# Tuning a minibinder against an OsmC family protein

The starting design was a 79-residue minibinder that laid one strand and one helix against an OsmC family protein from Lentilactobacillus curieae. All structures and outcomes here were computed, so each verdict reflects a predicted interface and no measured affinity.

Target sequence: MGKYVVHSTLRPLGTQVMNQTGGHAYLADEPAVAKGTDAAPNPVQYLLGAVGSCMSVTARNIENEEADLKIKKFKVDVYGETTTYPDGSSKVTSMDIKLTAETNLSPEDHNFL

Starting binder: DQKFELDIRLADNDIEVTSDDELGERIVRIVIRLAIKLAKLFPDVTIFIKLKLASGEDLDVEIKDGGKEVEIKRRKRRR

Predicted structure:
Amino acid sequence: MGKYVVHSTLRPLGTQVMNQTGGHAYLADEPAVAKGTDAAPNPVQYLLGAVGSCMSVTARNIENEEADLKIKKFKVDVYGETTTYPDGSSKVTSMDIKLTAETNLSPEDHNFL
Amino acid sequence: DQKFELDIRLADNDIEVTSDDELGERIVRIVIRLAIKLAKLFPDVTIFIKLKLASGEDLDVEIKDGGKEVEIKRRKRRR
């Protein structure tokens, strides 16, 4: 069981938010059209990045665990869509993910799952 | 060496994984592990994986409960 915490503090300027976790800090914001200061990615973009990061870290962990596996290229593109509801709220309602990779493995390996 | 591309769509409590590439068995196992890890970021998702094996078979995988329920079906492809 893993426990995680992020402390988010709204800054005085625009929609800037300071996030702190485990000795790290990073800013979130909104673009000017959403009345932000365009100083950092927005919360949706961080959510998409967390998905791409989770998959990429997992790929490295698999490489470290698997005999004779080398991942030469690994890229994850995450596309998210939000839905805005009549009460003004919004949420991410779908993601499309394109994962591209290259390994040293042969496509002719014949192992049963 | 194998290059491959996956298309993954998350919507409506489902994760759908497909590829146009013909994949080796070790890559398929890696794909299943990646999909399970992705699913753990979202509550109550079902994973549907539809892949083509380099052996000439089609593979369908359905995964529920974060990997506790796994159903695998293999079928020979028609040419």

The binder's first strand paired with a target strand, with backbone hydrogen bonds running from binder Gln2, Phe4, Leu6, Ile8 and Leu10 to target Thr103, Ala101, Leu99, Ile97 and Met95, respectively. Alongside it, the binder's helix set Ile30, Leu34, Leu38 and Leu41 against a largely hydrophobic target surface that included Val51, Met55 and Ile62. Binder Arg26 and Arg33 added salt bridges to nearby target glutamates.

Each step introduced mutations into the parent, meaning the best design so far. Mutation names always refer to the binder.

## Step 1: R33Y, K37E and L41F

Predicted affinity fell with R33Y, K37E and L41F. On the binder helix, Tyr33 still lay against target Ile62 but lacked arginine's salt bridges to Glu65 and Glu66. Binder Glu37 kept target Thr58 and lost Cys54, while the larger Phe41 reached target Ala50. Losing positive charge near the glutamates was a plausible cost, even though binder Arg29 picked up a bridge to Glu66. The parent stayed.

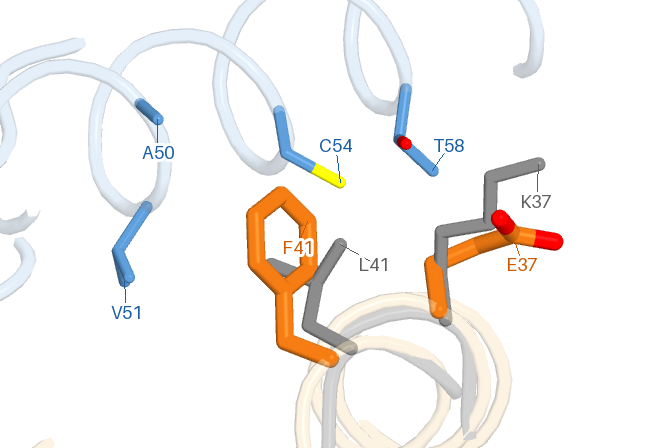
L41F and K37E near target Ala50, Val51, Cys54 and Thr58, with old side chains gray, new ones orange and target residues blue. Throughout, dashed lines are the polar contacts of just the one model drawn; a bond that most other predictions lack is treated as absent in the text.

## Step 2: L6E and G24W

L6E with G24W had a strongly negative predicted effect, and both were dropped. The variant could not be placed reliably on the target. In the parent, binder Leu6 rested on target Leu99, and loop residue Gly24 grazed target Ser106 and Pro107. A charge in a greasy site or a bulky ring in a tight loop could each have been responsible.

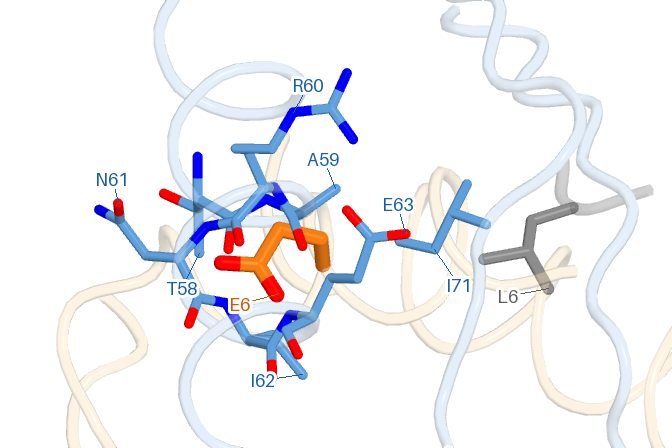
L6E, with the variant laid onto the parent's pose, near target Thr58, Ala59, Ile62 and Ile71.

## Step 3: E5W and D7T

The strand mutations E5W and D7T lowered predicted affinity and were discarded. Binder Glu5 had touched target Thr100 and formed a salt bridge with Lys98, whereas Trp5 kept only Thr100. Binder Thr7 also lost aspartate's faint contact with Lys98. Removing both acids beside that lysine may have mattered, as may tryptophan's bulk.

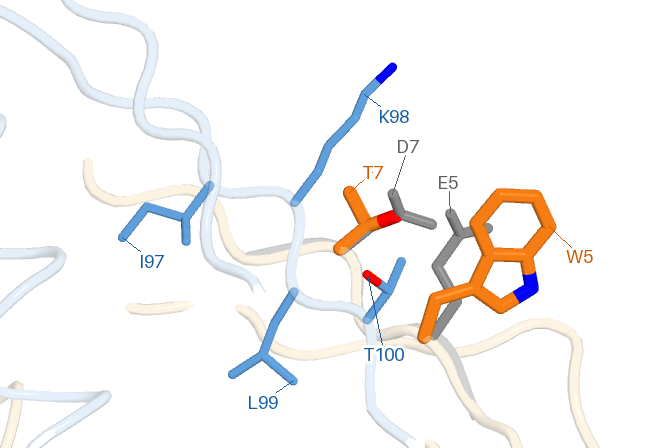
E5W and D7T opposite target Ile97, Lys98, Leu99 and Thr100.

## Step 4: K3P and I27T

K3P and I27T left predicted affinity about level, so the parent was retained. Binder Pro3 in the strand and Thr27 in the helix only brushed target Glu102 and Leu105, respectively, where the longer originals had packed. Elsewhere, binder Asp1 lost target Asn104 and binder Arg29 gained a salt bridge to Glu66. The lost packing was apparently minor or compensated.

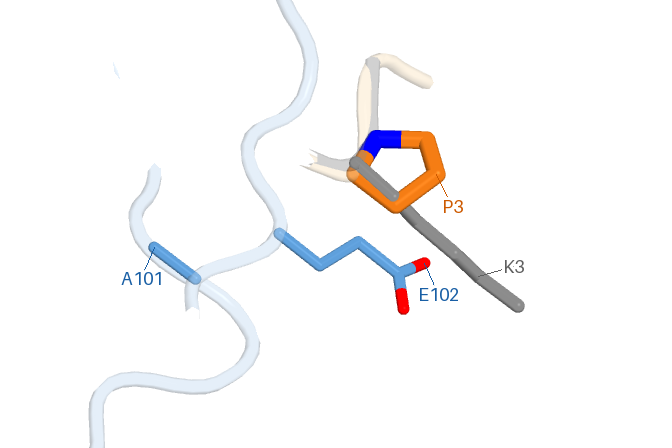
K3P beside target Ala101 and Glu102.

## Step 5: E5D, L41F and F42W

The predicted effect of E5D, L41F and F42W was neutral, and none was kept. The shorter binder Asp5 gave up target Lys98 and hydrogen-bonded to Thr100. At the helix end, binder Phe41 added target Ala50, and neighboring Trp42 spread from target Met95 onto Thr93 and Ser94. Covering more surface with larger rings brought no net benefit in this combination.

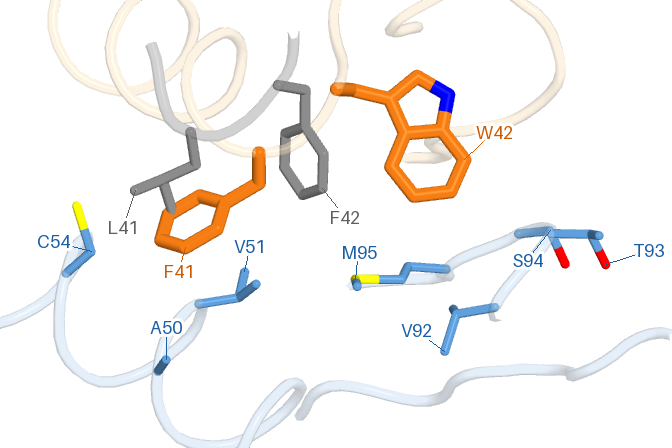
F42W and L41F with target Ala50, Val51, Cys54 and Val92 through Met95.

## Step 6: E5T and I30V

Predicted affinity hardly moved with E5T and I30V, leaving the parent in place. Binder Thr5 touched target Lys98 without a salt bridge. The smaller binder Val30 held target Ile62 but no longer reached Leu69, and binder Leu34 gained target Met55. Together with step 5, this suggested that the Glu5 salt bridge was dispensable.

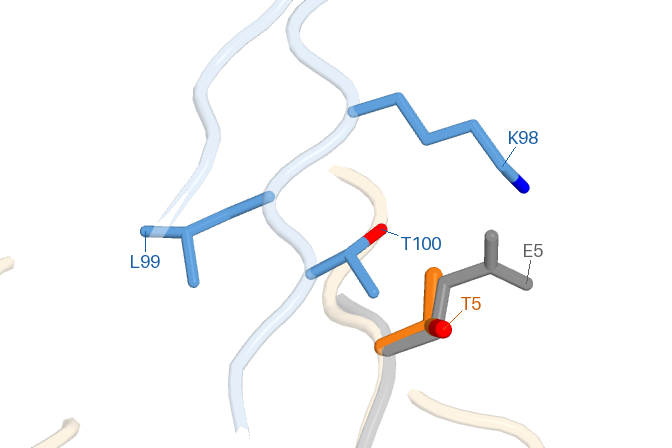
E5T across from target Lys98, Leu99 and Thr100.

## Step 7: F4M, E25T and R74M

F4M, E25T and R74M sent predicted affinity sharply down and were rejected. Binder Met4 lost both the packing and the backbone bond that phenylalanine had made with target Ala101, and binder Asp1, Glu5 and Ile8 shed contacts too. Binder position 25 only skimmed the target's last residues before and after, while 74 had no stable contact. A loosened first strand seemed the likeliest cause, although F4M was not tested alone.

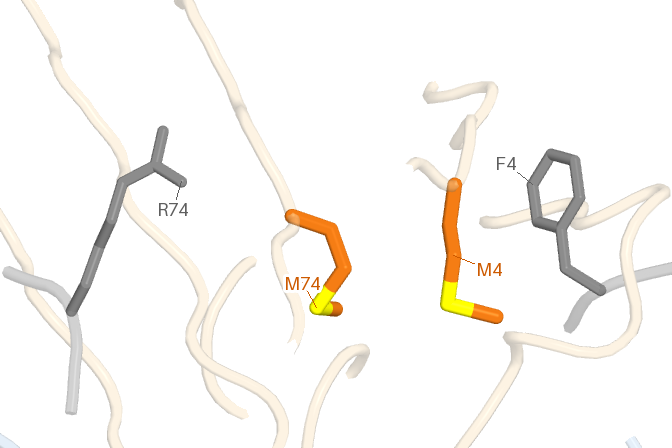
F4M and R74M, with the old binder laid onto the new pose and no target residue close enough to draw.

## Step 8: D1N and G24W

With D1N and G24W, predicted affinity fell steeply, and the parent stood. No dependable binding pose emerged. Asparagine removed the charge that binder Asp1 had paired with target Lys72, but the stronger clue was that step 2 also contained G24W and ended the same way. The binder loop may have had no room for tryptophan.

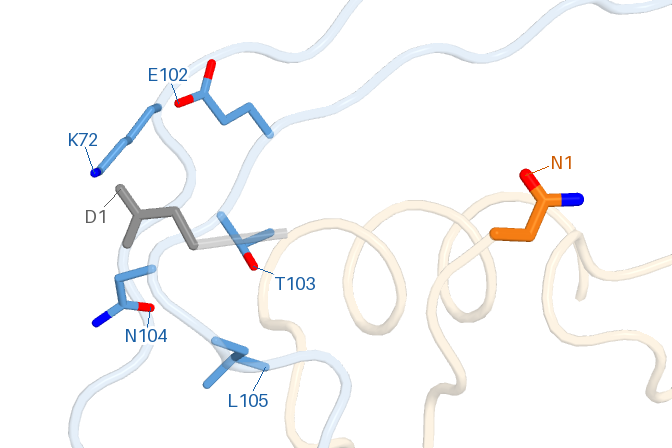
D1N, with the variant laid onto the parent's pose, near target Lys72 and Glu102 through Leu105.

## Step 9: L10I, D14E and K64R

Predicted affinity rose with L10I, D14E and K64R, and this variant became the parent. Binder Ile10 kept the backbone bond to target Met95 and now packed against that residue as well. Isoleucine's branched side chain suits strands and may have fitted this spot better. Binder positions 14 and 64 made no lasting target contact in either form, which made L10I the likely, though unproven, contributor.

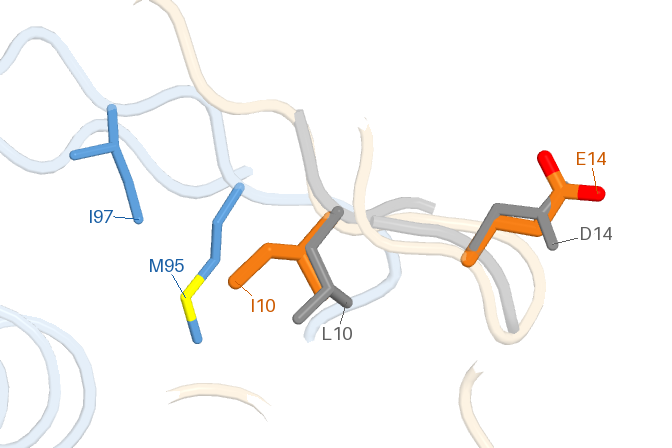
L10I and D14E, shown with target Met95 and Ile97.

## Step 10: F4P, A11Q and G24S

The predicted effect of F4P, A11Q and G24S was negative, so they were set aside. The contacts explained little: binder Pro4 retained packing and a backbone bond with target Ala101, Gln11 stayed on target Ser94, and Ser24 settled against target Pro107. Binder Leu34 did lose target Phe74. Strain from proline in a strand, or from replacing a flexible loop glycine, was possible.

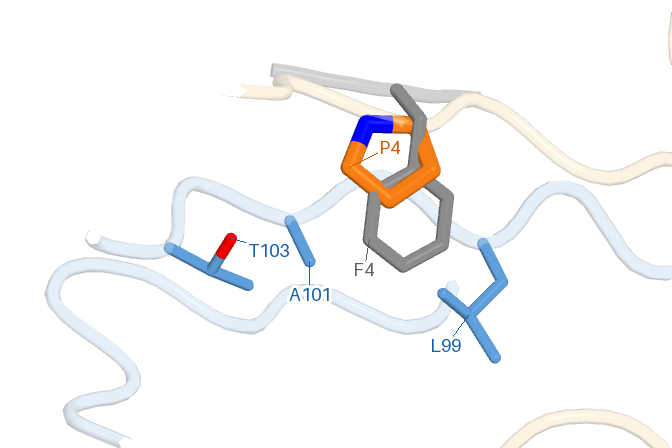
F4P among target Leu99, Ala101 and Thr103.

## Step 11: I27Q and A54M

I27Q and A54M reduced predicted affinity and went no further. The polar binder Gln27 nearly lost target Leu105, while Met54, in a binder loop, made firmer contact with target Pro107 than alanine had. Binder Asp1 shifted its packing from target Asn104 to Lys72. Since weaker Leu105 contact had been tolerated in step 4, the cause remained unclear.

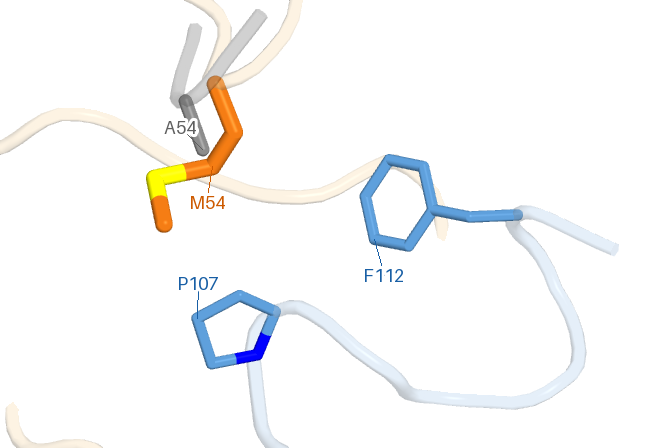
A54M near target Pro107 and Phe112.

## Step 12: R26Q, R29Q and L34I

R26Q, R29Q and L34I made no appreciable difference to predicted affinity and were not adopted. Binder Gln26 lost the salt bridge to target Glu66 and the hydrogen bond to Ala67, resting on Leu105 and Asp109. Binder Ile34 kept target Phe74 but exchanged Thr58, Ala59 and Ile62 for Met55. Binder position 29 had no consistent contact either way. Neither arginine appeared essential.

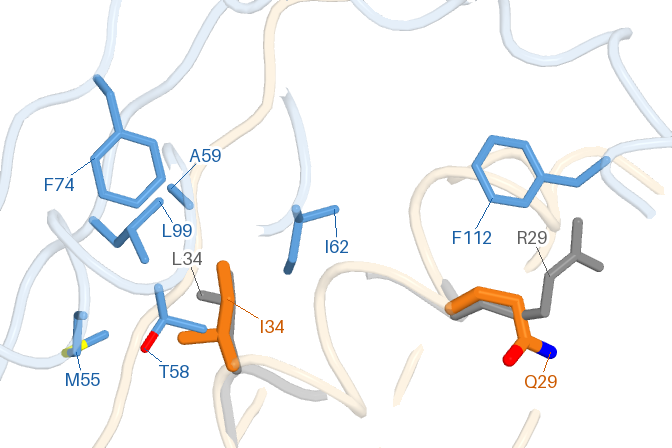
L34I and R29Q with target Met55, Thr58, Ile62, Phe74 and Phe112.

## Step 13: Q2N, I10L and K37R

Predicted affinity declined under Q2N, I10L and K37R, and the parent held. The shorter binder Asn2 still touched target Leu105 but lost the backbone-to-backbone pairing with it. Restoring binder Leu10 undid the packing on target Met95, consistent with the reading of step 9. Binder Arg37 added target Cys54, while binder Ile8 lost target Met55. Either end of the strand could have accounted for the decline.

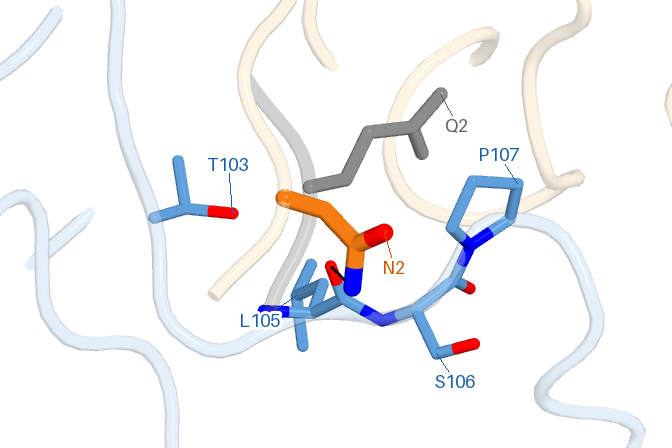
Q2N beside target Thr103, Leu105, Ser106 and Pro107.

## Step 14: L6R and L38I

L6R and L38I produced a large fall in predicted affinity and were dropped. The complex had no trustworthy arrangement from which to read new contacts. Binder Leu6 had lain against target Leu99, and Leu38 against target Met55. As in step 2, burying a charge at position 6 was the natural suspect, though the milder helix mutation could not be cleared.

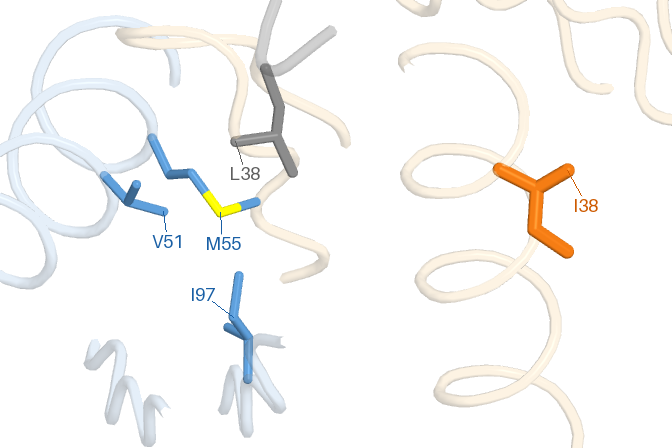
L38I, with the variant laid onto the parent's pose, near target Val51, Met55 and Ile97.

## Step 15: R26V, I27M and R33M

Together, R26V, I27M and R33M had a negative predicted effect and were discarded. Binder Val26 found target Phe112, Met27 touched target Thr103 as well as Leu105, and Met33 stayed on target Ile62. However, the salt bridges to target Glu65 and Glu66 were gone. Losing binder Arg26 had been tolerated in step 12, so this result and step 1 pointed toward Arg33 as the more valuable charge.

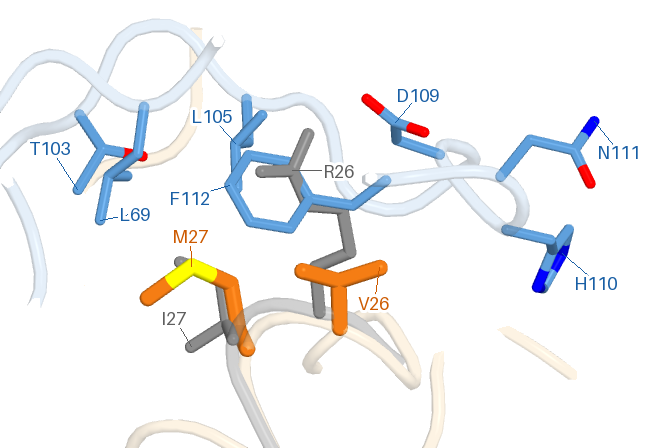
R26V and I27M with target Leu69, Thr103, Leu105 and Phe112.

## Step 16: L6F and I10V

Predicted affinity dropped a long way with L6F and I10V, and the parent remained. Binder Phe6 preserved the contacts with target Leu99, while the smaller Val10 kept its backbone bond to target Met95 but lost the packing. Binder Ile8 also lost target Met55, despite gains elsewhere. The ring may have crowded the interface as valine underfilled it, but the contacts did not fully explain so large a fall.

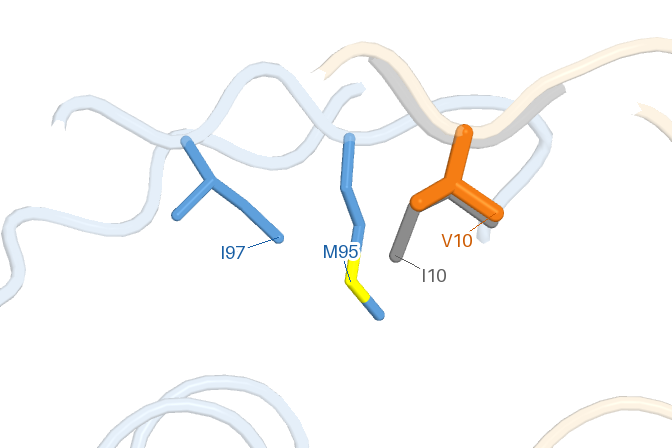
I10V next to target Met95 and Ile97.

## Step 17: D1S and I27T

The predicted effect of D1S and I27T was positive, and both were carried into a new parent. Binder Asp1 had bridged to target Lys72 but also sat near the like-charged Glu102. Ser1 gave up the bridge and nearby packing, and hydrogen-bonded to Glu102. Binder Thr27 scarcely reached target Leu105, while its neighbors Val28 and Arg29 gained contacts with target Leu113 and Phe112. I27T had been part of a neutral pair in step 4, so relief of charge repulsion was a reasonable explanation, though neither mutation was isolated.

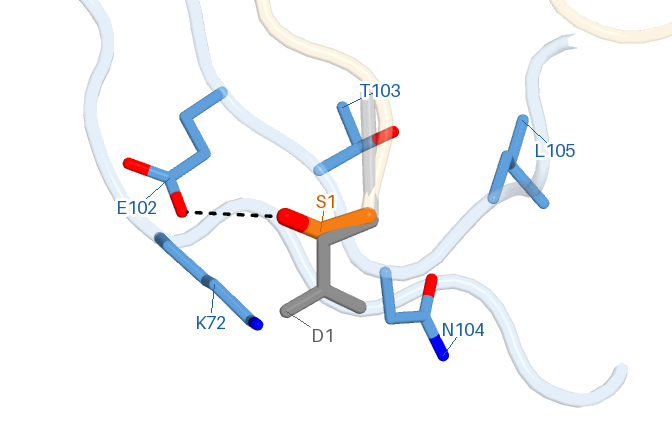
D1S near target Lys72 and Glu102 through Leu105.

## Step 18: Q2E, S55N and K73R

After Q2E, S55N and K73R, predicted affinity was essentially unchanged, and the parent was kept. Binder Glu2 preserved glutamine's backbone bonds to target Thr103 and Leu105 and its packing on Pro107. Binder positions 55 and 73 formed no persistent contacts. Some binder helix contacts with target Asp109, Phe112 and Leu113 disappeared, suggesting that they contributed little.

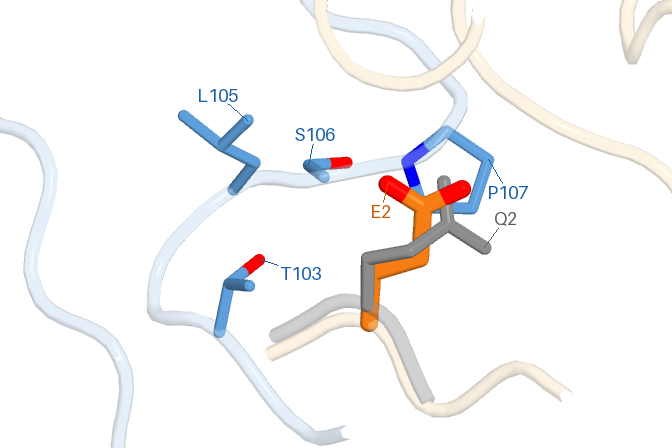
Q2E beside target Thr103, Leu105, Ser106 and Pro107.

## The resulting design

The best design came from step 17 and carried D1S, L10I, D14E, I27T and K64R. Its predicted affinity was far above that of the start, and its interface was modelled with confidence.

Final binder: SQKFELDIRIADNEIEVTSDDELGERTVRIVIRLAIKLAKLFPDVTIFIKLKLASGEDLDVEIRDGGKEVEIKRRKRRR

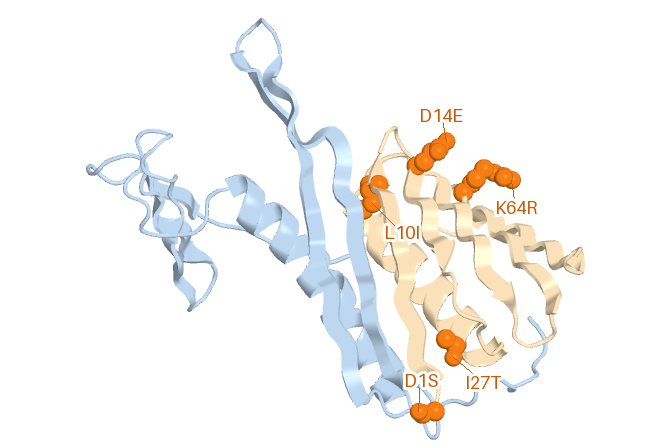
The whole final complex, with the target pale blue, the binder pale orange and side chains that differ from the start as orange spheres.

## What this target wants from a binder

The predictions favored a binder strand paired along target Met95 to Leu105, with Phe4, Leu6, Ile8 and Ile10 supplying closely fitted hydrophobic side chains. At its tip, they favored a small neutral hydrogen-bonding residue at position 1, beside target Glu102, and accepted glutamine or glutamate at 2. Binder position 5 tolerated smaller polar residues.

On the binder helix, the favored pattern was aliphatic side chains at 30, 34 and 38, leucine or phenylalanine at 41, and Arg33 facing target Glu65 and Glu66. Threonine sufficed at binder position 27, and loop position 24 fared best as glycine.

The predictions argued against a charge or an aromatic ring at binder position 6, tryptophan at 24, replacing Phe4, shrinking Ile10 and removing the charge at 33. Because these mutations came in combinations, each warning remains an inference, best supported at positions 6, 24 and 33, where similar changes repeatedly accompanied lower predicted affinity.